How does a small protein get a specific grip on a surface made largely of leucines, methionines, prolines and glycines? That is the problem posed by this site on a bacterial DUF4157 domain-containing protein. Its helices and loops offer plenty of nonpolar area, interspersed with glutamines and a few charges, but nonpolar contacts have little directionality, and burying them need not fix a partner in one orientation.

The target sequence is: MDIELMQLQHLLPQITPLAIEWAQARSAEILAVGESLTPAEIELARQMGVNRPELVRLLMVDRLPMPESPMLAQAAMGTGLLGPGIVGLTLGYGIYICRGHRTTQLVSHECRHVYQYEQAGSIGAFLGVYLQQIAQHGYAQAPLEIDAYSHQITA

The starting design, a 69-residue minibinder with two helices, is: SEEERKRRLKEIVREYEEYLKQYEKQLEELEKSDDGSNSAAKKKKIKLLKMALDLFRRQLNRLKAEAAQ

Co-folded model of the target and the binder:
């Protein structure tokens, strides 16, 4: 039984504005202090469809940040977007990657999410769709997550 | 190694315990805010925070049990 996902469906109107605000703040932080992609990683981003790979910034961290809002933190953990085993997160043009996990597969996966953000036009537009998909299907079966998984480069 | 994995889990548990303390403080401050209001909006926010805290505590307890094994 996935009781956290059922509760997410009921709480989406309250959770979504908090998630957008958090994501915008975290994205701004990554863009301010993160690294540019390497030349090889720029090529991965292009293969994933990213239109402006030069705008991507990547910030290496020991663990992904947990939201200050308890409601958002629990929603992120219940959905699988954050938690002890989660090692990558894309927020607009900003990417967090945990140390030791900067691999072709994870970088290309997160860059596919950058492409999805570009297509949506904003963090708010993307998260509105993405969170609804996760609430309806679960993380692994959300169409946008399936898209990233199916396009990532495993070698 | 299994010992290194358990050490990392214990570090994560400590970090999450600090998050829990911060979240509990937010609830305390909301409950004692001096607007005197029983507004539906404030009551709903308190209820949602309490639910979020209960769920976070459950996840933390699972992590503690894993770290102890």
């Amino acid at each position: 039984m996935d009781i956290e996902l059922m509760q997410l469906q009921h709480l989406l109107p309250q959770i979504t504005p908090l998630a957008i605000e958090w994501a915008q703040a975290r994205s701004a932080e990554i863009l301010a202090v993160g690294e540019s992609l390497t030349p090889a990683e720029i090529e991965l981003a292009r293969q994933m469809g990213v239109n402006r790979p030069e705008l991507v910034r990547l910030l290496m961290v020991d663990r992904l940040p947990m939201p200050e809002s308890p409601m958002l933190a629990q929603a992120a953990m219940g959905t699988g977007l954050l938690g002890p085993g989660i090692v990558g997160l894309t927020l607009g043009y900003g990417i967090y990657i945990c140390r030791g996990h900067r691999t072709t597969q994870l970088v290309s996966h997160e860059c596919r999410h950058v492409y999805q953000y570009e297509q949506a036009g904003s963090i708010g537009a993307f998260l509105g769709v993405y969170l609804q998909q996760i609430a309806q299907h679960g993380y692994a079966q959300a169409p946008l997550e399936i898209d990233a998984y199916s396009h990532q480069i495993t070698a | 190694s299994e010992e290194e994995r358990k050490r990392r889990l214990k570090e994560i548990v400590r970090e999450y315990e600090e998050y829990l303390k911060q979240y509990e403080k937010q609830l305390e401050e909301l409950e004692k805010s001096d607007d005197g209001s029983n507004s539906a909006a404030k009551k709903k926010k308190i209820k949602l925070l309490k639910m979020a805290l209960d769920l976070f505590r459950r996840q933390l307890n699972r992590l503690k049990a894993e770290a102890a094994q």

Every structure and binding effect described here is computed, and none has been measured.

In the starting model, the binder's first helix runs past target Arg63, Met66, Pro70 and Pro84, while its second lies against target Leu11 and the stretch from Pro70 to Met77. Each mutant is made from the best design so far, the incumbent, and compared with it.

## Mutant 1: L48Y, A52L and F56W

Together, L48Y, A52L and F56W in the binder are predicted to weaken binding. The original residues, all on the second helix, meet target Met71, Pro70 and Met77, respectively. With all three enlarged, the binder has no reliable placement. Crowding is a plausible cause, but no single mutation can be blamed. The starting design remains the incumbent.

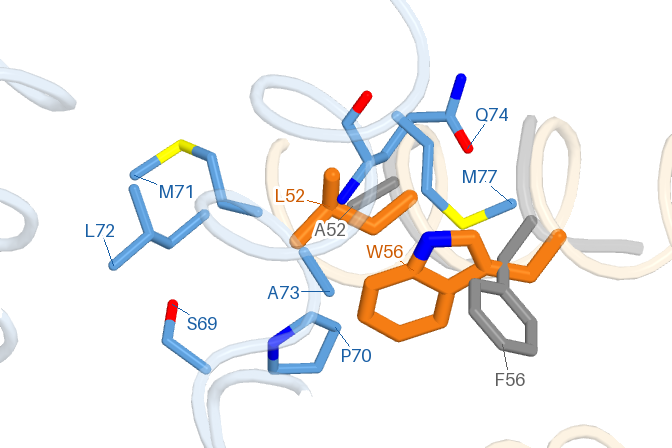
F56W and A52L are laid onto the earlier pose near target Pro70, Met71, Gln74 and Met77, with old side chains gray, new ones orange and target residues blue. Only one of the repeated predictions is pictured each time, with dashes for its possible hydrogen bonds; the text goes by what most predictions agree on, which may be fewer bonds.

## Mutant 2: F56L

After F56L, the binder is expected to lose affinity relative to the incumbent. Binder Phe56 rests against target Met77 and makes a backbone hydrogen bond with target Gln74, whereas the leucine version finds no well-defined position. Leucine is also nonpolar, so the size or flat shape of the ring probably matters. Phenylalanine stays.

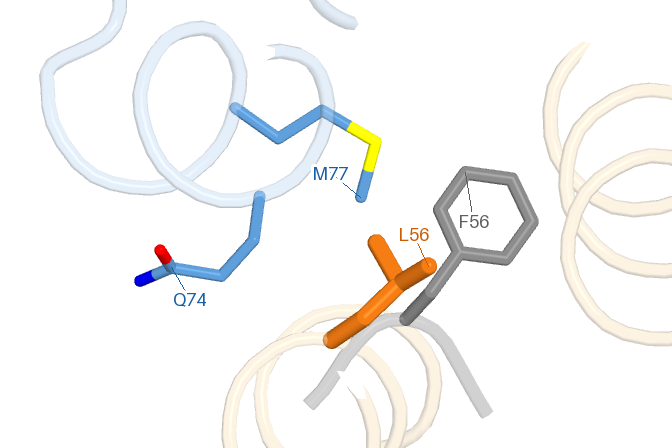
F56L is shown beside target Gln74 and Met77.

## Mutant 3: L49Q

In this binder, L49Q greatly boosts predicted binding. Leu49, on the binder's second helix, sits against target Pro70, which the glutamine only grazes. Elsewhere, binder Leu9 gains contact with target Pro84, binder Gln26 leaves Pro70, and the backbone hydrogen bond between binder Phe56 and target Gln74 disappears.

These contacts do not explain so large a gain. Perhaps a polar residue at the margin of the nonpolar face discourages competing orientations. This mutant becomes the incumbent.

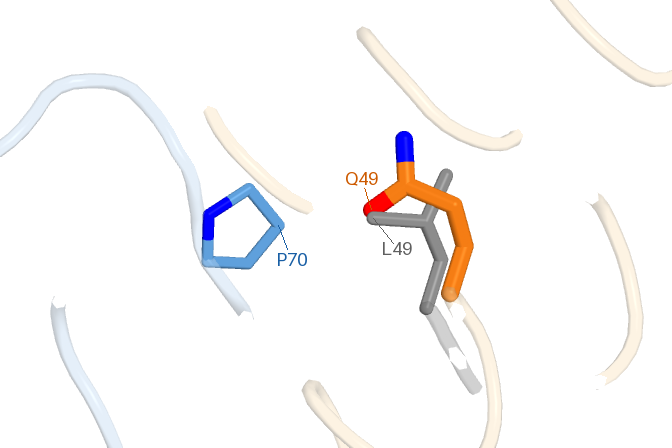
L49Q is shown with target Pro70.

## Mutant 4: L9M, I12V and F56Q

With L9M, I12V and F56Q, modelled binding drops sharply. In the incumbent, binder Leu9 and Ile12 touch target Pro84 from the first helix, Ile12 also reaches target Arg63, and binder Phe56 covers target Ala73, Gln74 and Met77. The mutant cannot be placed with confidence. Losing the ring fits the F56L result, although the other mutations may contribute, and none is kept.

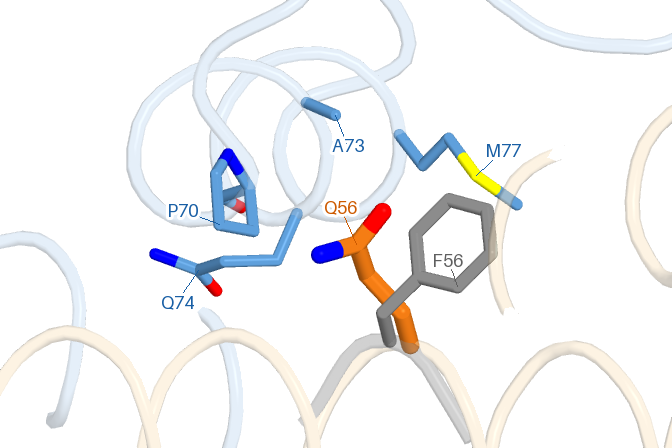
F56Q is laid onto the earlier pose beside target Pro70, Ala73, Gln74 and Met77.

## Mutant 5: Q59K

The Q59K mutant is predicted to bind far less tightly than the incumbent. Gln59, on the binder's second helix, lies against target Gln74 and Met77 and hydrogen-bonds to the Gln74 backbone. Lysine keeps both neighbours but loses the bond. Binder Leu9 also leaves target Pro84, and relief of a like-charge approach between binder Arg8 and target Arg63 evidently does not compensate. The amide seems to anchor this pose, and Gln59 is retained.

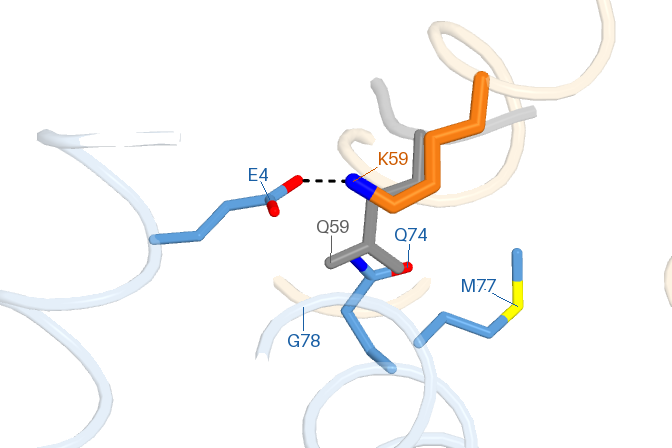
Q59K is shown among target Glu4, Gln74, Met77 and Gly78.

## Mutant 6: Y23F, L48M and A52L

Introducing Y23F, L48M and A52L strengthens computed binding, and the pose shifts. Tyr23, on the binder's first helix, hydrogen-bonds to the backbone of target Pro67 and touches Glu68, Pro70 and Ala73. Phenylalanine, lacking the hydroxyl, lies instead over target Ala73, Gln74 and Met77.

On the binder's second helix, Met48 keeps the leucine's contact with target Met71 and adds Leu11 and Gln14. Where binder Ala52 reaches only target Pro70 and Met71, Leu52 settles among Leu11, Ile15, Met71, Gln74 and Ala75, bridging two helical segments of the target.

The first helix adjusts too. Binder Tyr16 gains a hydrogen bond to the backbone of target Met77, binder Ile12 trades target Arg63 for Gly85, and binder Glu15 meets target Pro84 as binder Leu9 leaves it. Fuller nonpolar burial probably explains the gain, though the credit cannot be divided, and A52L also appears in the first mutant, which is predicted to be weaker. All three mutations pass into the new incumbent.

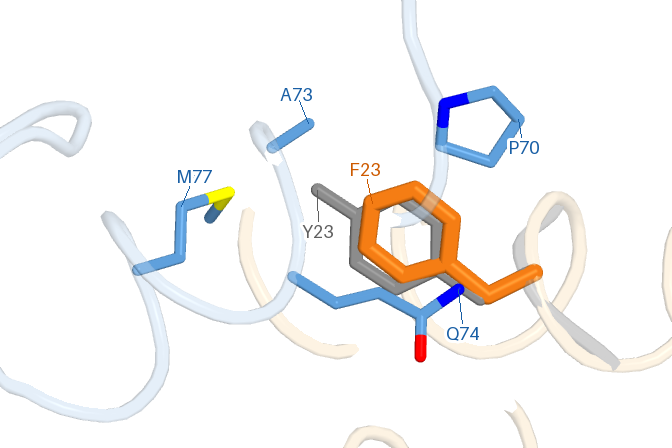
Y23F is shown with the old binder laid onto the new pose, near target Pro70, Ala73, Gln74 and Met77.

## Mutant 7: Q59K

After Q59K, this incumbent's predicted affinity is about unchanged. Binder Gln59 now simply touches target Gly78, and lysine does the same. With the hydrogen bond to target Gln74 already gone, there is presumably little left to lose: the cost of a mutation depends on the pose in which it is made. The lysine is not adopted.

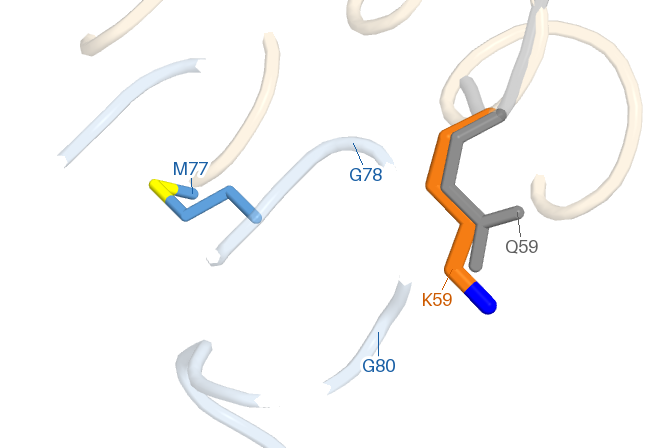
Q59K is shown near target Met77, Gly78 and Gly80.

## Mutant 8: F23L, M48V and L55H

In this binder, F23L, M48V and L55H greatly reduce predicted binding. The first two shrink side chains that reach target Ala73, Gln74 and Met77 on one side and Leu11, Gln14 and Met71 on the other. The third puts a polar ring where binder Leu55 meets target Glu4 and Gly78. No dependable arrangement emerges, possibly because the nonpolar face is eroded in several places at once. The incumbent stands.

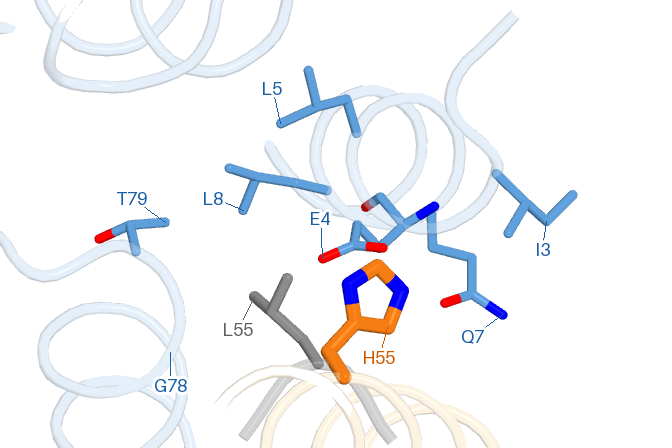
L55H is laid onto the earlier pose near target Glu4, Gln7, Leu8, Gly78 and Thr79.

## Mutant 9: E3A, E29D and A40P

With E3A, E29D and A40P, modelled binding holds steady. Binder positions 3 and 29 on the first helix and 40 on the second make no lasting target contact, before or after. Proline often disrupts helices, but this one lies near the start of its helix, where it is generally easier to accommodate. The mutations are not carried forward.

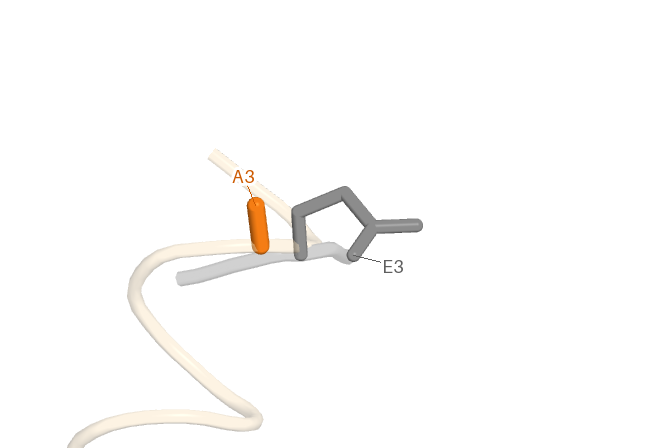
E3A is shown with no target residue close enough to draw.

## Mutant 10: E15F

The E15F mutant is expected to bind far less tightly than the incumbent. Glu15, on the binder's first helix, forms a salt bridge with target Arg63 and touches Pro84. Phenylalanine contacts both and adds target Met77, but cannot pair with the charge. The salt bridge appears to be worth more than the added nonpolar contact, perhaps because it helps set the helix's position. Glu15 stays.

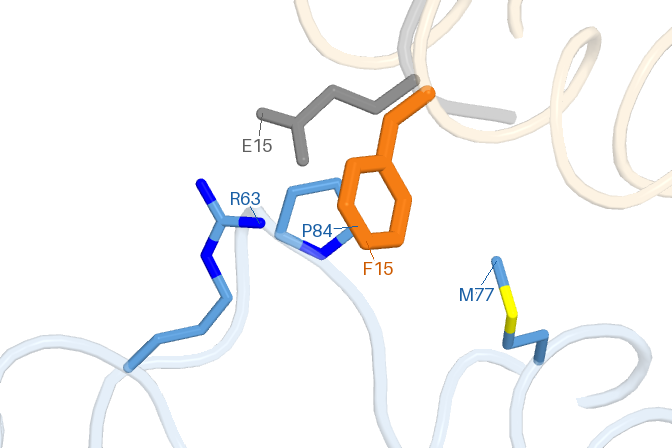
E15F is shown with target Arg63, Met77 and Pro84.

## Mutant 11: M51I

M51I in the binder strengthens predicted binding. Both side chains lie against target Gln7 and Leu11, so the immediate partners are unchanged. Further along the second helix, however, binder Arg58 gains a salt bridge with target Asp2 and a contact with Leu5. The branched, less flexible isoleucine may seat this helix better against the target's N-terminal segment. This mutant becomes the incumbent.

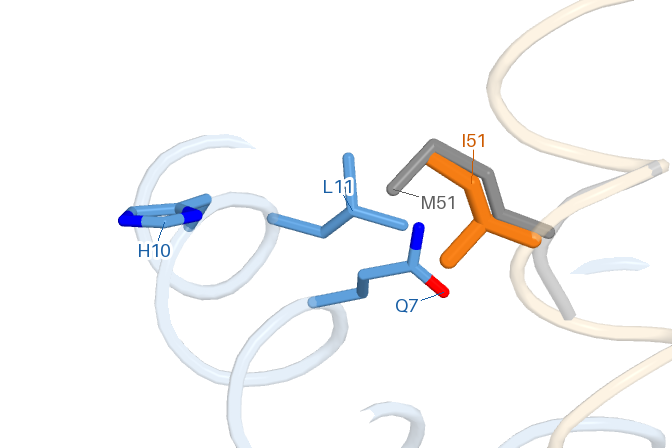
M51I is shown beside target Gln7, His10 and Leu11.

## Mutant 12: E3A

After E3A alone, computed affinity is on a par with the incumbent's. Neither glutamate nor alanine engages the target steadily from this spot near the binder's N-terminus, in agreement with mutant 9. The incumbent is unchanged.

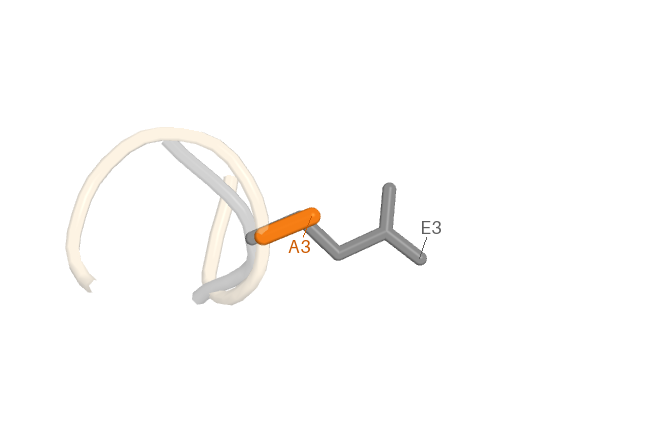
E3A is shown without target residues, as none is near enough.

## Mutant 13: D34N, R58A and Q59K

In this binder, D34N, R58A and Q59K do not appreciably alter predicted binding. Binder position 34 is in the loop and has no steady target partner, and position 59 touches target Gly78 either way. Binder Ala58 retains contact with target Glu4 but gives up Leu5 and the salt bridge to Asp2. Binder Arg62, a helical turn away, now pairs with Asp2, which may offset the loss. None of these mutations is kept.

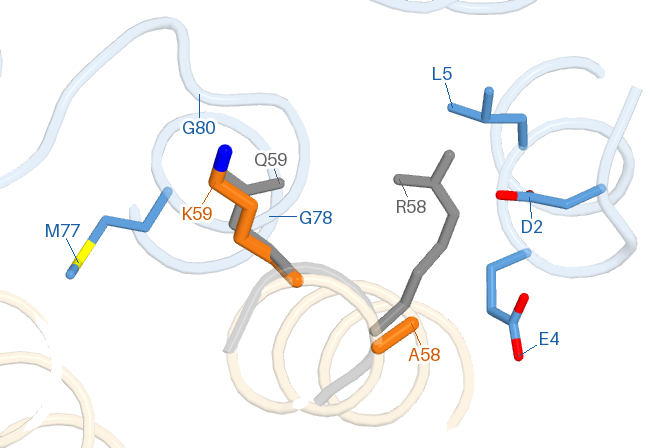
R58A and Q59K are shown near target Asp2, Glu4, Leu5 and Gly78.

## Mutant 14: E11R, D34N and G36A

With E11R, D34N and G36A, modelled binding stays level. Binder position 11 on the first helix and positions 34 and 36 in the loop lack persistent target contacts in either version, which probably explains why even a charge reversal is tolerated. The incumbent remains.

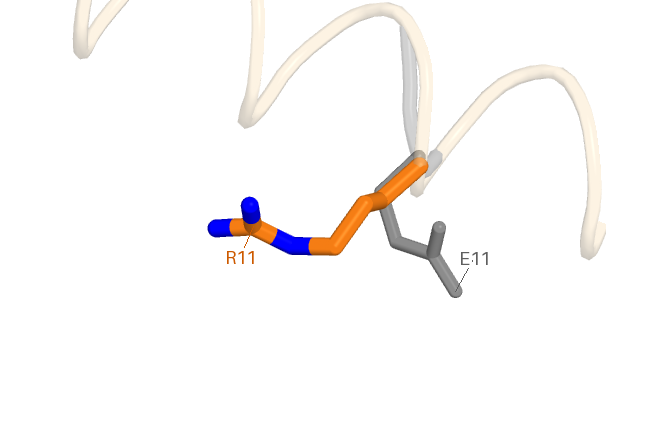
E11R is shown with no target residue within drawing distance.

## Mutant 15: I12V, Y19F and R58P

The mutant carrying I12V, Y19F and R58P is predicted to bind far less tightly. In the incumbent, binder Ile12 meets target Pro84 and Gly85, binder Tyr19 touches target Met77, and binder Arg58 pairs with target Asp2. The mutant has no convincing docked position. Proline within the second helix is an obvious suspect, since it cannot donate a backbone hydrogen bond, but its effect is not isolated. All three mutations are dropped.

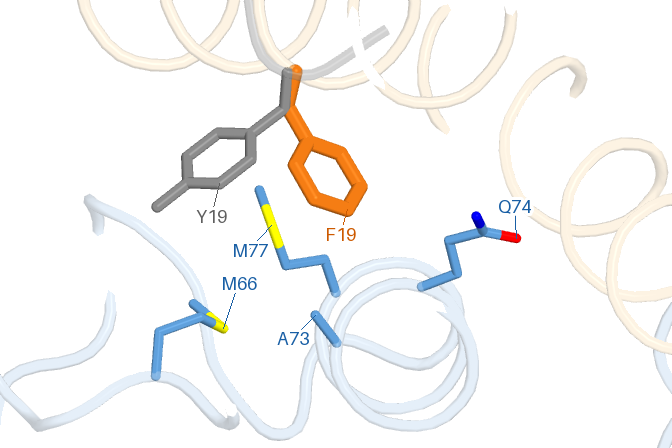
Y19F is laid onto the earlier pose near target Met66, Ala73, Gln74 and Met77.

## Mutant 16: F56S

F56S in the binder weakens computed binding. Serine exchanges the ring's contact with target Met77 for a hydrogen bond to the backbone of target Gln74. Binder Phe23 picks up Met77 and binder Tyr19 reaches target Pro84, yet these gains apparently fall short of replacing the ring. As with leucine here, the smaller side chain fares worse, and Phe56 is retained.

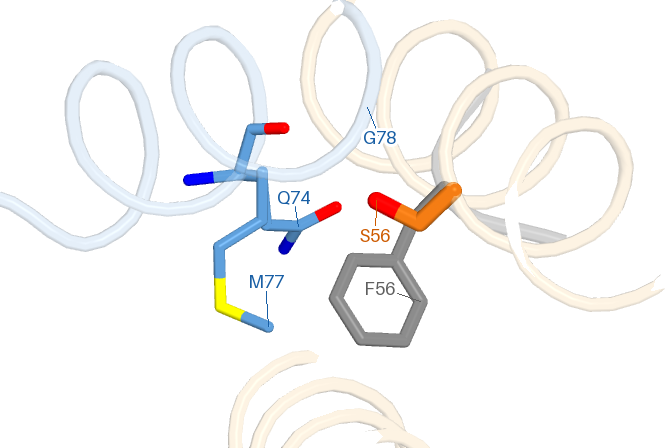
F56S is shown with target Gln74, Met77 and Gly78.

## Mutant 17: Y19F

After Y19F alone, the binder is expected to suffer a large loss of affinity. Binder Tyr19 leans on target Met77, whereas Phe19 has no stable partner. The pose shifts, separating binder Leu55 from target Leu8 and breaking the salt bridge between binder Arg58 and target Asp2.

The hydroxyl seems important, but it has no identified hydrogen bond to the target, so the contacts leave the reason open. The result also shows that mutant 15 cannot safely be blamed on proline alone. Tyr19 stays.

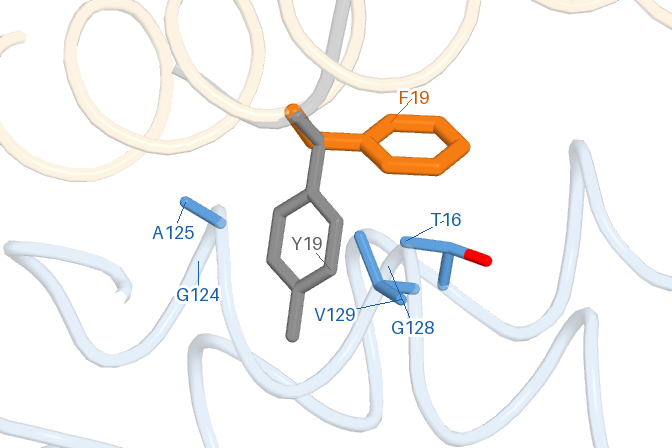
Y19F is shown with the old binder laid onto the new pose, near target Thr16, Gly124, Ala125, Gly128 and Val129.

## Mutant 18: K10R, R58A and Q59K

In this binder, K10R, R58A and Q59K leave predicted binding about as it is. Binder position 10, on the first helix, has no steady target contact, and position 59 stays beside target Gly78. Binder Ala58 again keeps only target Glu4, this time with no replacement salt bridge appearing. The pairing with target Asp2 therefore looks dispensable and is unlikely to explain the benefit of M51I by itself. The incumbent is kept.

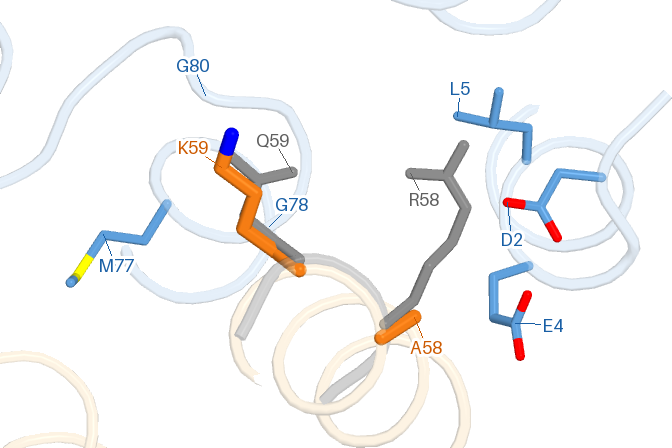
R58A and Q59K are shown with target Asp2, Glu4, Leu5, Met77 and Gly78.

## The final design and what the target wants

The best design overall is mutant 11, which carries Y23F, L48M, L49Q, M51I and A52L. It is predicted to bind far better than the starting design, with a confidently modelled interface.

Its sequence is: SEEERKRRLKEIVREYEEYLKQFEKQLEELEKSDDGSNSAAKKKKIKMQKILLDLFRRQLNRLKAEAAQ

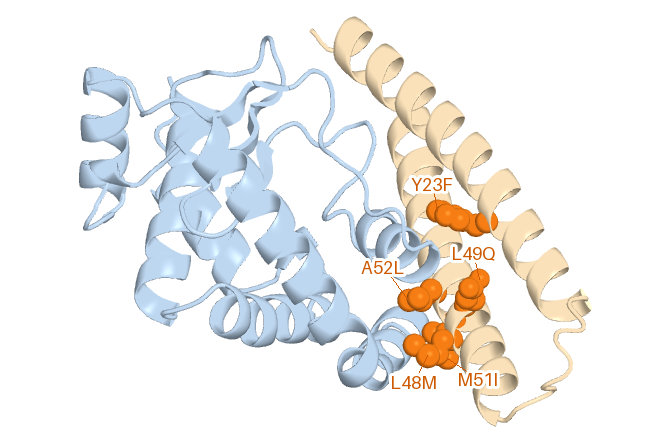
The final complex is shown with the target pale blue, the binder pale orange and the side chains that differ from the start as orange spheres.

The predictions favor a continuous nonpolar face spanning the target's helices. On the binder's second helix, that means Met48, Ile51, Leu52 and Leu55 against the surface around target Leu8, Leu11, Ile15 and Met71, with polar Gln49 at the margin. They also favor aromatic rings along target Ala73 to Met77, supplied by binder Tyr16, Tyr19, Phe23 and Phe56, although Phe23, Met48 and Leu52 are supported only as a set. At the target's loops, binder Ile12 covers Pro84 and Gly85, and an acidic side chain at binder position 15 pairs with target Arg63.

The predictions argue against replacing the binder's Phe56 ring with a smaller side chain, removing the Tyr19 hydroxyl or trading the Glu15 charge for nonpolar bulk. They tolerate the changes tried away from the interface and, in the final pose, alanine at binder position 58 with lysine at 59. Even on this greasy surface, they reward well-fitted nonpolar side chains with a few well-placed polar groups over added hydrophobicity alone.